A nanobody against the endoribonuclease YbeY, followed edit by edit

The target is the endoribonuclease YbeY from an Omnitrophica bacterium, a member of a conserved bacterial family linked to ribosomal RNA processing. The binder is a nanobody. The site poses a mixed chemical problem. Target residues L50, Y54, F66, L68, C71, F72 and Y76 offer a greasy, partly aromatic surface, but charged groups (E4, R8, D49, R53, E79) and small polar ones (T6, S38) are set among them. A binder must cover the first kind without stranding the second. Structures and outcomes alike were computed by a prediction model, and none has been tested by experiment.

Target sequence: MKIEITNRQKIKRVNLKQLRRYLTKTARLLSISGKKISLLLCDNKLITDLNQRYFKKARPTDVIAFNLSDCFDPDYLGEVVVSVEEAVKVSGQLDLPWQEELLLYCVHGVLHLLGYDDRSKIKRAAMEKKQLQIMRVIK

Starting binder sequence: DVQLVESGGGLVQPGGSLRLSCAASESFSVIAIDAWYRQGPGEQRELVAVIALSGTKQYADSVKGRFTISRDNAKNMVYLLMSNLRPEDTAVYYCNRDFGGPWGQGTQVTVSS

A model of the two together, with the target as the first chain:
Amino acid sequence: MKIEITNRQKIKRVNLKQLRRYLTKTARLLSISGKKISLLLCDNKLITDLNQRYFKKARPTDVIAFNLSDCFDPDYLGEVVVSVEEAVKVSGQLDLPWQEELLLYCVHGVLHLLGYDDRSKIKRAAMEKKQLQIMRVIK
Amino acid sequence: DVQLVESGGGLVQPGGSLRLSCAASESFSVIAIDAWYRQGPGEQRELVAVIALSGTKQYADSVKGRFTISRDNAKNMVYLLMSNLRPEDTAVYYCNRDFGGPWGQGTQVTVSS
Repeated sequence: MKIEITNRQKIKRVNLKQLRRYLTKTARLLSISGKKISLLLCDNKLITDLNQRYFKKARPTDVIAFNLSDCFDPDYLGEVVVSVEEAVKVSGQLDLPWQEELLLYCVHGVLHLLGYDDRSKIKRAAMEKKQLQIMRVIK
Repeated sequence: DVQLVESGGGLVQPGGSLRLSCAASESFSVIAIDAWYRQGPGEQRELVAVIALSGTKQYADSVKGRFTISRDNAKNMVYLLMSNLRPEDTAVYYCNRDFGGPWGQGTQVTVSS
């Protein structure tokens, strides 16, 4: 899978090579190795702005996915925007490594680009099960 | 709300080049999903180019290799560099941000011998 990473944050030094490796494994597990995505690493200020403009919610979120496969190139699934700041905050509250929380946000965003959603209890449970399976294998 | 103003259109001979500009509101500098559309005489508005938040670019098949979308986020500017223009490229060109908002007046591009 082609993964274009843009880093627009200074909160943590993210190992982009390792992140790309994990997401390449994710793509193999999901049978999307021939697809392309963009990943934007940001802070809570930027993701709050996006959340407000696209979803009318003036608050931070962890991940936003923009499906762009319907524009021109069907092999380009779209963009995943993740807040490194939110990953650090949440992982600190849970006493977990922030790198694992960040990776979870990225995997979650990829699943959203593939049409998974978490609006219902059943769909959320299915998506969480899929996320756990992926996280176990790629680490 | 962000206002968009297109400029840089004009009359050009086949094979010529133009650079269109799209100025976003002066109130802030923000990354967005930006696009160029065009509407030819008697036609529906069609998507021509997209630049994603990351800078990933996509183009309609009819303009691939001839048009380049670009963005200067610090200046809130989006550009469309058009080269090797053809009569079929004659249209009013519109920029759009976030696949929403109101349309501007556009800028006329006319390719004629």

Numbering runs sequentially along each chain, so the binder's numbers are not those of a standard antibody scheme. At the start, the binder's L53 lay against the target's L50, F66 and E79, its S54 hydrogen-bonded to S38 and E79, and its D98 formed a salt bridge with R53.

The first design combined I31P, T56V, Q58R and F99G. In the starting binder, I31 made a backbone hydrogen bond to the target's R53. T56 hydrogen-bonded to E4 and S38 and touched Y76, Q58 lay on F72 and Y76 and hydrogen-bonded to the backbone of D73, and F99 covered L68. The set was predicted to bind much more weakly, and the start remained the running best. The model gave no reliable placement, so no new contacts can be read. Losing the aromatic ring of F99 may have contributed, but the edits cannot be separated.

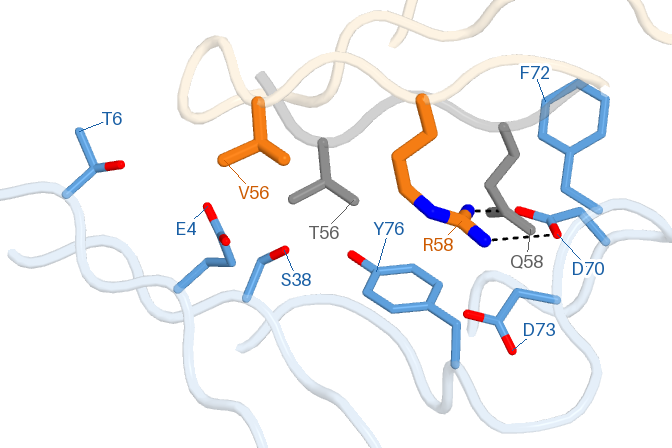
Close-up of Q58R and T56V near target residues E4, S38, F72, D73 and Y76, with the old side chains gray, the new ones orange and the target's residues blue. Here and below, any dashes link polar atoms that lie close in one sampled model; the description keeps to bonds found in a majority of the models.

The next design carried I31M, L53Y, Y59V and D98S. I31 and D98 both engaged the target's R53, the first through its backbone and the second through a salt bridge, and D98 also met Y54. L53 sat against L50, F66 and E79 with a backbone hydrogen bond to E79, while Y59 only grazed F72. This set, too, was predicted to be very harmful, and it was dropped. Again the binder could not be placed with confidence. The larger, more polar tyrosine at 53 may have fitted poorly, though nothing here isolates it.

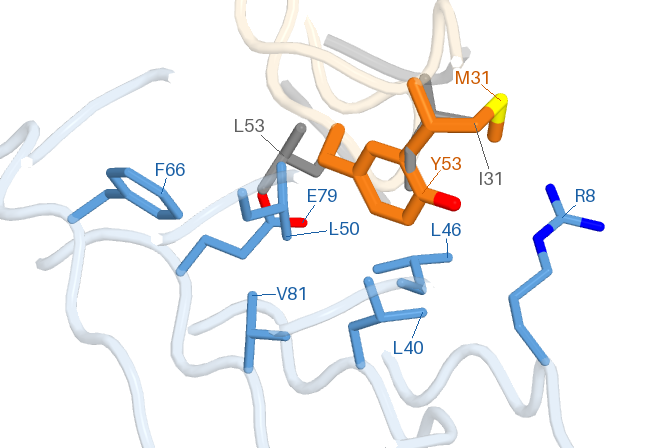
Close-up of L53Y and I31M near target residues L46, L50, F66 and E79.

D98L was then tried alone. It removed the salt bridge with the target's R53 and the hydrogen bond to Y54. The design was predicted to bind better and became the running best. L98 made only light contact with Y54, L68 and C71, while the neighbouring F99 now reached F66 as well as L68. There were costs: I33 moved off Y54, and T56 lost its hydrogen bonds to E4 and S38. The likely reason is that a nonpolar side chain suits this greasy patch better than a charged one, even with an arginine nearby.

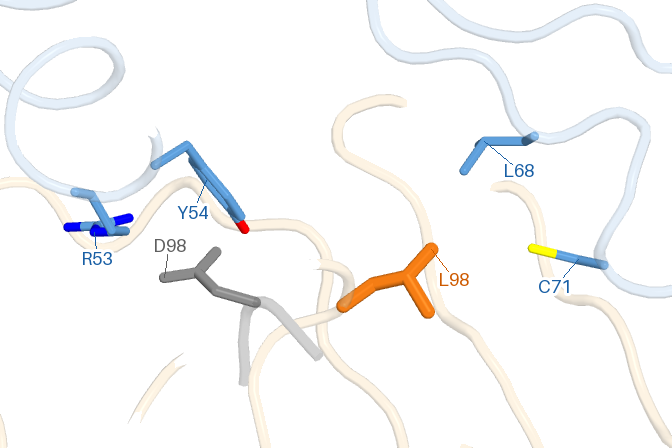
Close-up of D98L near target residues R53, Y54, L68 and C71.

On that background came S54G, T56V, L98V and F99Q. S54 hydrogen-bonded to the target's S38 and E79 through its side chain and to E79 through its backbone. T56 touched Y76, L98 lightly met Y54, L68 and C71, and F99 covered F66 and L68. The combination was predicted to bind far worse and was not kept. G54 held only backbone hydrogen bonds, to T6 and E79. V56 moved to E4, V98 grazed Y54 and L68, and Q99 made only faint contact with Y54, F66 and N67. A polar amide replacing an aromatic ring on a greasy surface is a plausible part of the loss, as is the missing serine hydroxyl.

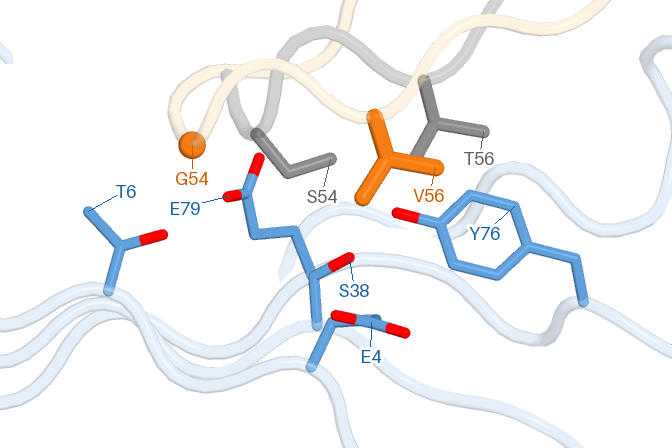
Close-up of S54G and T56V near target residues E4, T6, S38, Y76 and E79.

Q58V was a single edit. Q58 lay on the target's F72 and hydrogen-bonded to the backbone of F72 and D73. The design was predicted to bind more weakly, so Q58 stayed. V58 rested on F72 and Y76, and T56 regained a hydrogen bond to S38, but F99 lost L68. Probably the added nonpolar contact did not, by itself, repay the lost hydrogen bonds.

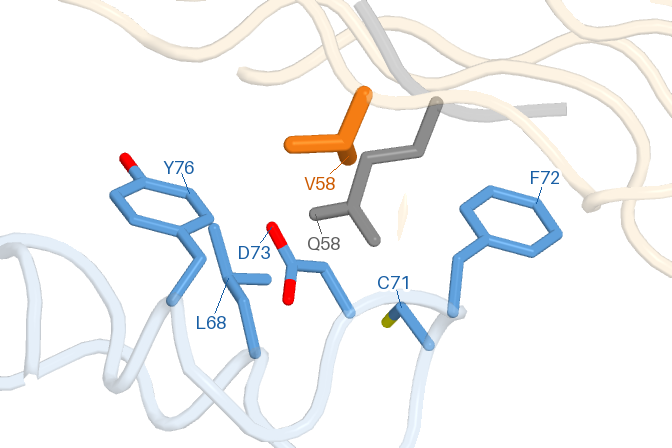
Close-up of Q58V near target residues F72, D73 and Y76.

Y59F, also alone, altered a residue that only brushed the target's F72. It was predicted to be harmless, with no real change, and was not carried forward. F59 brushed F72 just as Y59 had, which suggests that the tyrosine's hydroxyl mattered little.

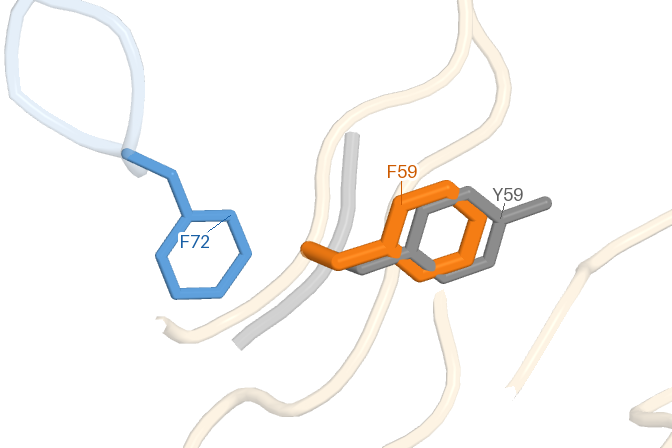
Close-up of Y59F near target residue F72.

A group of four followed: F28Y, S29P, V30L and L53F. F28 lay against the target's R53, S29 lightly touched D49 and R53, V30 grazed R53, and L53 was in its place among L50, F66 and E79. Together they were predicted to be harmful, and the running best stood. Y28 and L30 had no lasting contact, and P29 only grazed R53. F53 kept its backbone hydrogen bond to E79 and reached L40, F66 and V81, but left L50. The thinner contact around R53 may explain the drop, though the larger ring at 53 could also have played a part.

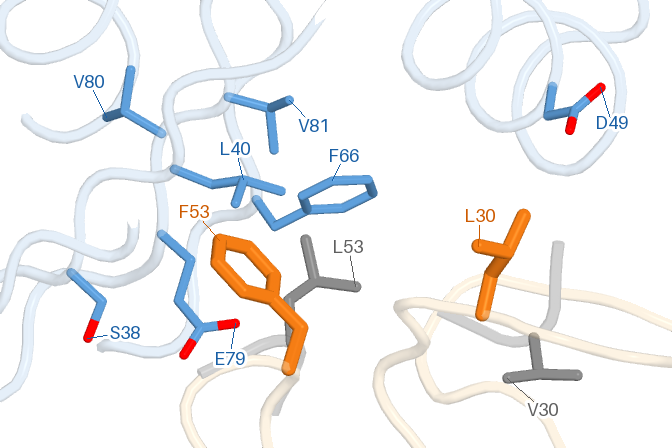
Close-up of L53F and V30L near target residues L40, D49, F66, E79 and V81.

The next design joined I31P, A52L, T56V and Q58V. I31 gave the target's R53 a backbone hydrogen bond, A52 touched E79, T56 touched Y76, and Q58 lay on F72 with hydrogen bonds to the backbone of F72 and D73. This set was predicted to bind more tightly and became the running best. P31 kept the backbone hydrogen bond and added L46. L52 spread over L68, Y76 and E79, V56 met E4 and Y76, and V58 lay on F72 and Y76. Elsewhere, V50 reached F72, S54 touched T6, and L53 gained a backbone hydrogen bond to R8, although F99 lost L68. Greater nonpolar coverage is the likely reason. Since Q58V alone had been predicted to be harmful, its companions probably mattered, but which of them is unknown.

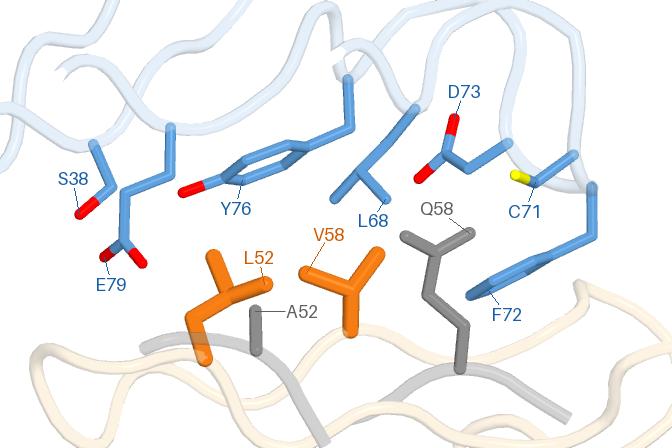
Close-up of Q58V and A52L near target residues L68, F72, D73, Y76 and E79.

S54T came next, alone. S54 touched the target's T6, made backbone hydrogen bonds to R8 and E79, and used its side chain to hydrogen-bond to S38 and E79. The edit was predicted to bind worse and was set aside. T54 kept the side-chain hydrogen bonds and added L40, but both backbone hydrogen bonds were gone. The extra methyl group was probably too bulky for this tight spot.

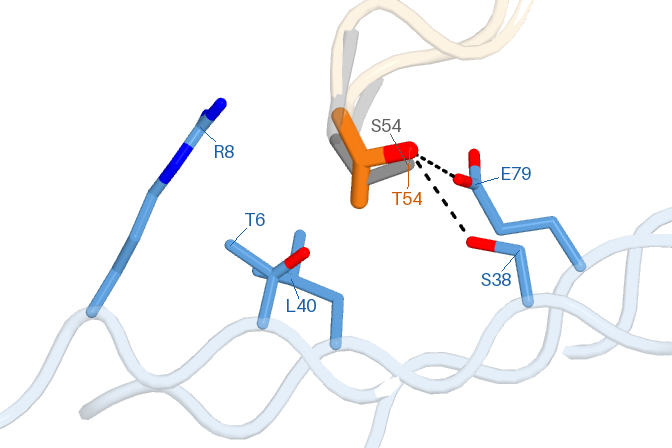
Close-up of S54T near target residues T6, R8, S38, L40 and E79.

G100A changed a residue with no lasting contact with the target. Its predicted effect was neutral, and the running best was unchanged. A100 grazed the target's Y54, while the binder's K64 lost a salt bridge with D73. So small a side chain probably added too little to matter.

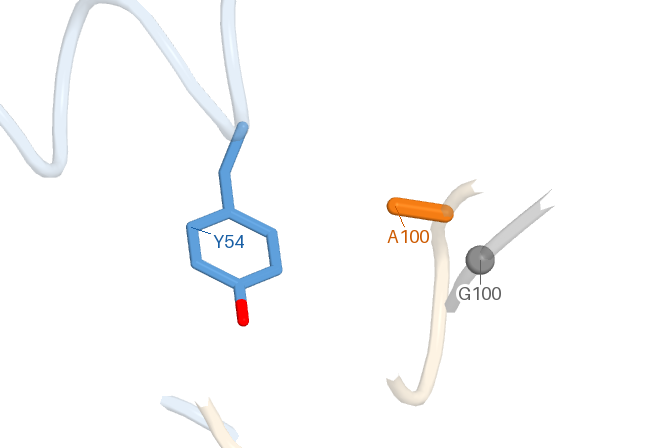
Close-up of G100A near target residue Y54.

V58K replaced a valine lying on the target's F72 and Y76. It was predicted to be severely harmful and was rejected. K58 still lay along F72 and Y76 and even gained a salt bridge with E4. Yet L52 lost L68, S54 lost its hydrogen bond to S38, and K64 lost its salt bridge with D73. Placing a charge against two aromatic residues probably cost more than the new salt bridge returned.

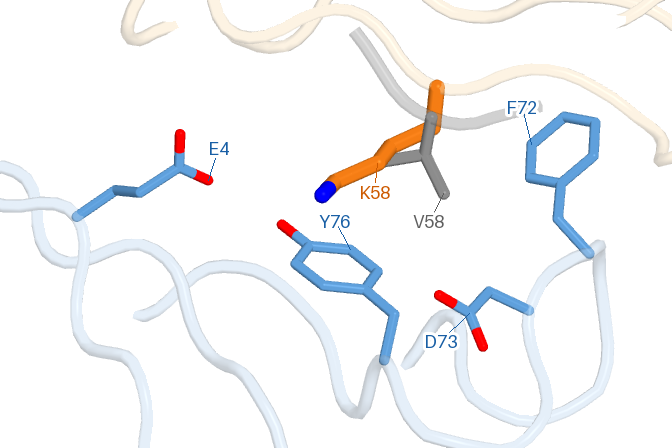
Close-up of V58K near target residues E4, F72, D73 and Y76.

S54N returned to the serine with its hydrogen bonds to the target's S38 and E79 and its backbone hydrogen bonds to R8 and E79. This design was predicted to bind more weakly, and S54 was retained. N54 hydrogen-bonded to T6 and S38 and kept the backbone hydrogen bond to E79, but lost the one to R8 and the side-chain hydrogen bond to E79. Like threonine, asparagine is larger than serine, and size may again have been the difficulty.

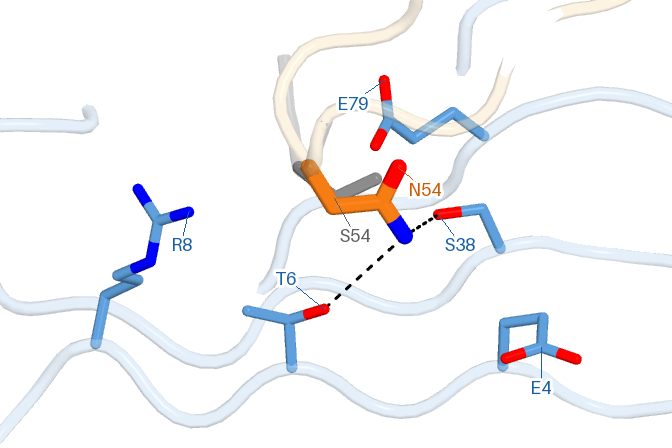
Close-up of S54N near target residues T6, R8, S38 and E79.

Another design brought together A32S, L53Y, V56I and Y59Q. A32 lightly touched the target's R53 and Y54, L53 sat against L50 and F66 with backbone hydrogen bonds to R8 and E79, V56 met E4 and Y76, and Y59 brushed F72 and D73. The group was predicted to bind far more weakly and was discarded. No trustworthy placement emerged. The bulk and polarity of tyrosine at 53 are again a possible cause, but not an isolated one.

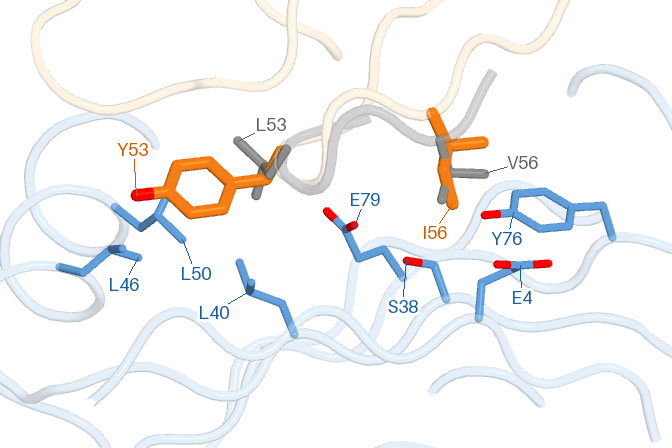
Close-up of L53Y and V56I near target residues E4, L50, Y76 and E79.

V30T was tried by itself. V30 lay against the target's D49 and R53 and made a backbone hydrogen bond to R53. The edit was predicted to be harmless, with nothing gained, so V30 remained. T30 kept the backbone hydrogen bond and formed another hydrogen bond to D49. Polar contact had probably replaced nonpolar contact at about even value.

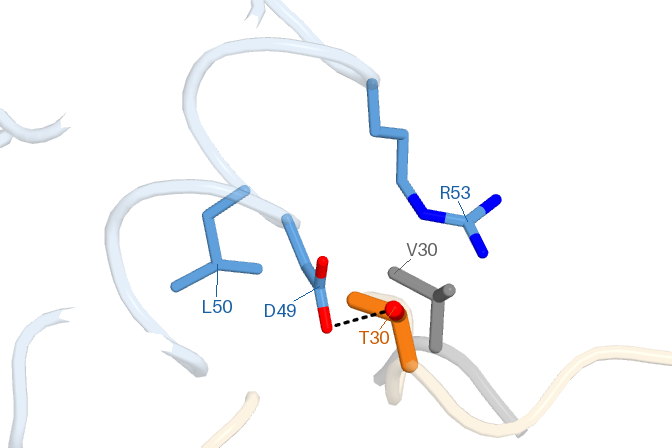
Close-up of V30T near target residues D49, L50 and R53.

I33W, L52N, Y59R and L98W were then made together. I33 lay on the target's F66 with a backbone hydrogen bond to Y54, L52 covered L68, Y76 and E79, Y59 grazed F72 and D73, and L98 touched L68. The result was predicted to bind much worse, and the running best held. W33 kept its earlier contacts and added L68. N52 hydrogen-bonded to S38 and Y76 but gave up L68, R59 only grazed F72, and W98 swung to R53. S54 also lost T6 and its backbone hydrogen bond to R8. Loss of nonpolar cover over L68 by positions 52 and 98 may be part of the reason.

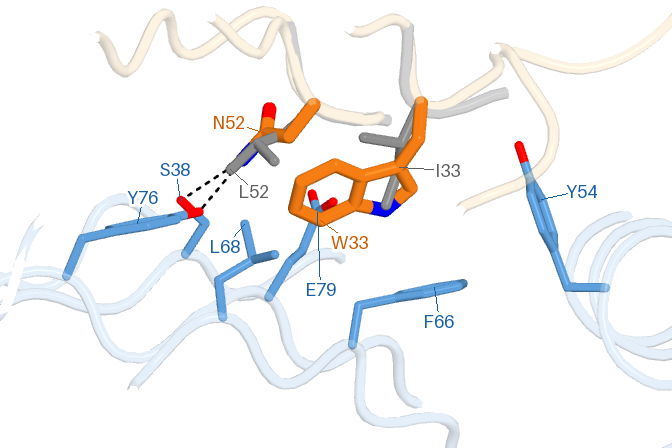
Close-up of L52N and I33W near target residues S38, Y54, F66, L68 and Y76.

F28S, S29F, K57T and V58L formed the next set. Only V58 had lasting contact with the target, at F72 and Y76. The design was predicted to bind better and replaced the running best. L58 touched the same two residues, A32 now met R53, and K64 lost its salt bridge with D73. Positions 28, 29 and 57 still made no lasting contact, so the contacts do not show what they contributed. Leucine's larger nonpolar surface is a reasonable partial explanation.

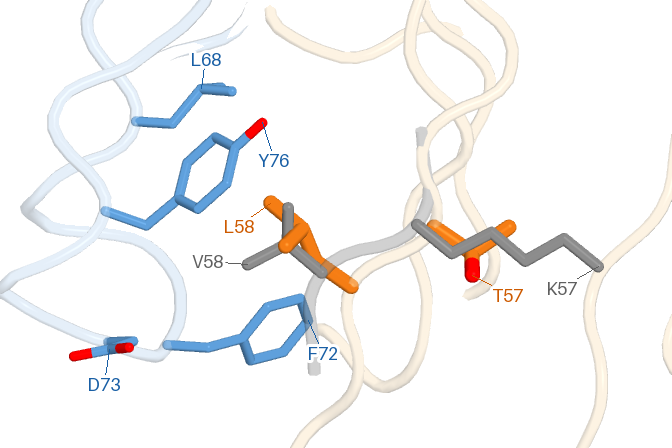
Close-up of V58L and K57T near target residues L68, F72, D73 and Y76.

The last design combined P31S, S54D, L98F and F99L. P31 lay against the target's L46, D49 and L50 with a backbone hydrogen bond to R53. S54 held its hydrogen bonds to S38 and E79, L98 touched C71, and F99 covered Y54, F66 and L68. The set was predicted to be strongly harmful and was not adopted. The model could not place it reliably. A negative charge at 54, close to the target's E79, may well have been unfavorable, but the other edits share the doubt.

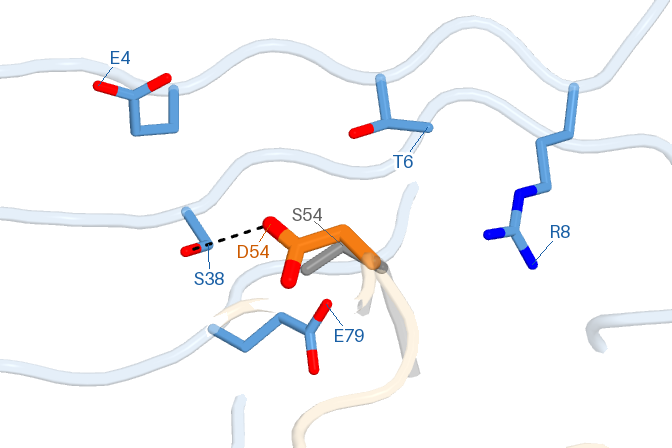
Close-up of S54D near target residues E4, T6, R8, S38 and E79.

The overall best was therefore the design that introduced F28S, S29F, K57T and V58L on top of the earlier gains. Relative to the start it carries F28S, S29F, I31P, A52L, T56V, K57T, Q58L and D98L, and it is predicted to bind far better.

Final binder sequence: DVQLVESGGGLVQPGGSLRLSCAASESSFVPAIDAWYRQGPGEQRELVAVILLSGVTLYADSVKGRFTISRDNAKNMVYLLMSNLRPEDTAVYYCNRLFGGPWGQGTQVTVSS

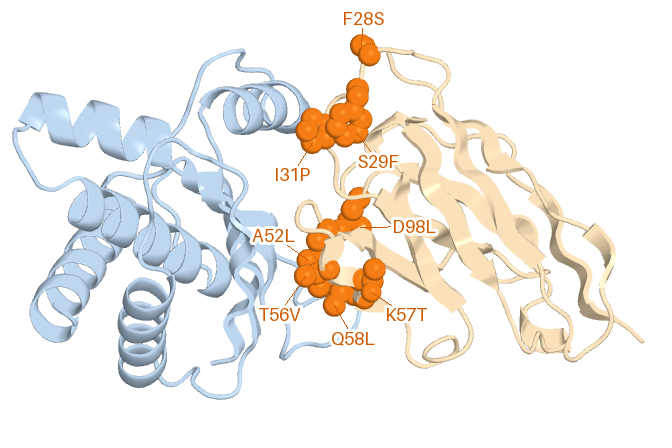
The whole final complex, with the target pale blue, the binder pale orange and the side chains that differ from the start shown as orange spheres.

What this target appears to want, by these predictions, is a mostly nonpolar binder surface with one small polar residue placed precisely. The clearest lesson is at 54. Serine is favored because it meets the target's T6, R8, S38 and E79 without bulk. Threonine and asparagine were each predicted to be worse alone, and glycine and aspartate appeared only in failing sets.

At 58, the predictions favor a nonpolar side chain against F72 and Y76, with leucine in the best design. Lysine was strongly disfavored on its own. Valine, however, was harmful alone and appeared in a better design only with partners, so this position depends on its surroundings. At 98, leucine was favored over aspartate in a direct comparison, while serine, valine, tryptophan and phenylalanine were seen only in failing combinations.

Other positions carry more doubt. Leucine at 52 covers L68, Y76 and E79, and leucine at 53 sits by L50 and F66; the alternatives tried at 53, tyrosine and phenylalanine, came only in poorer sets. An aromatic residue at 99 looks worth keeping over Y54, F66 and L68, since glycine, glutamine and leucine there all came in failing sets. Proline at 31 and valine at 56 occurred in both good and bad company, so they seem acceptable rather than proven helpful. Positions 30, 59 and 100 tolerated the single edits tried and offer little leverage.

The predictions advise against putting charge on the aromatic patch, adding bulk at 54, or trading nonpolar cover for a lone polar contact. One open question remains: the binder's R97 lies close to the target's R53, a pairing of like charges that no design changed.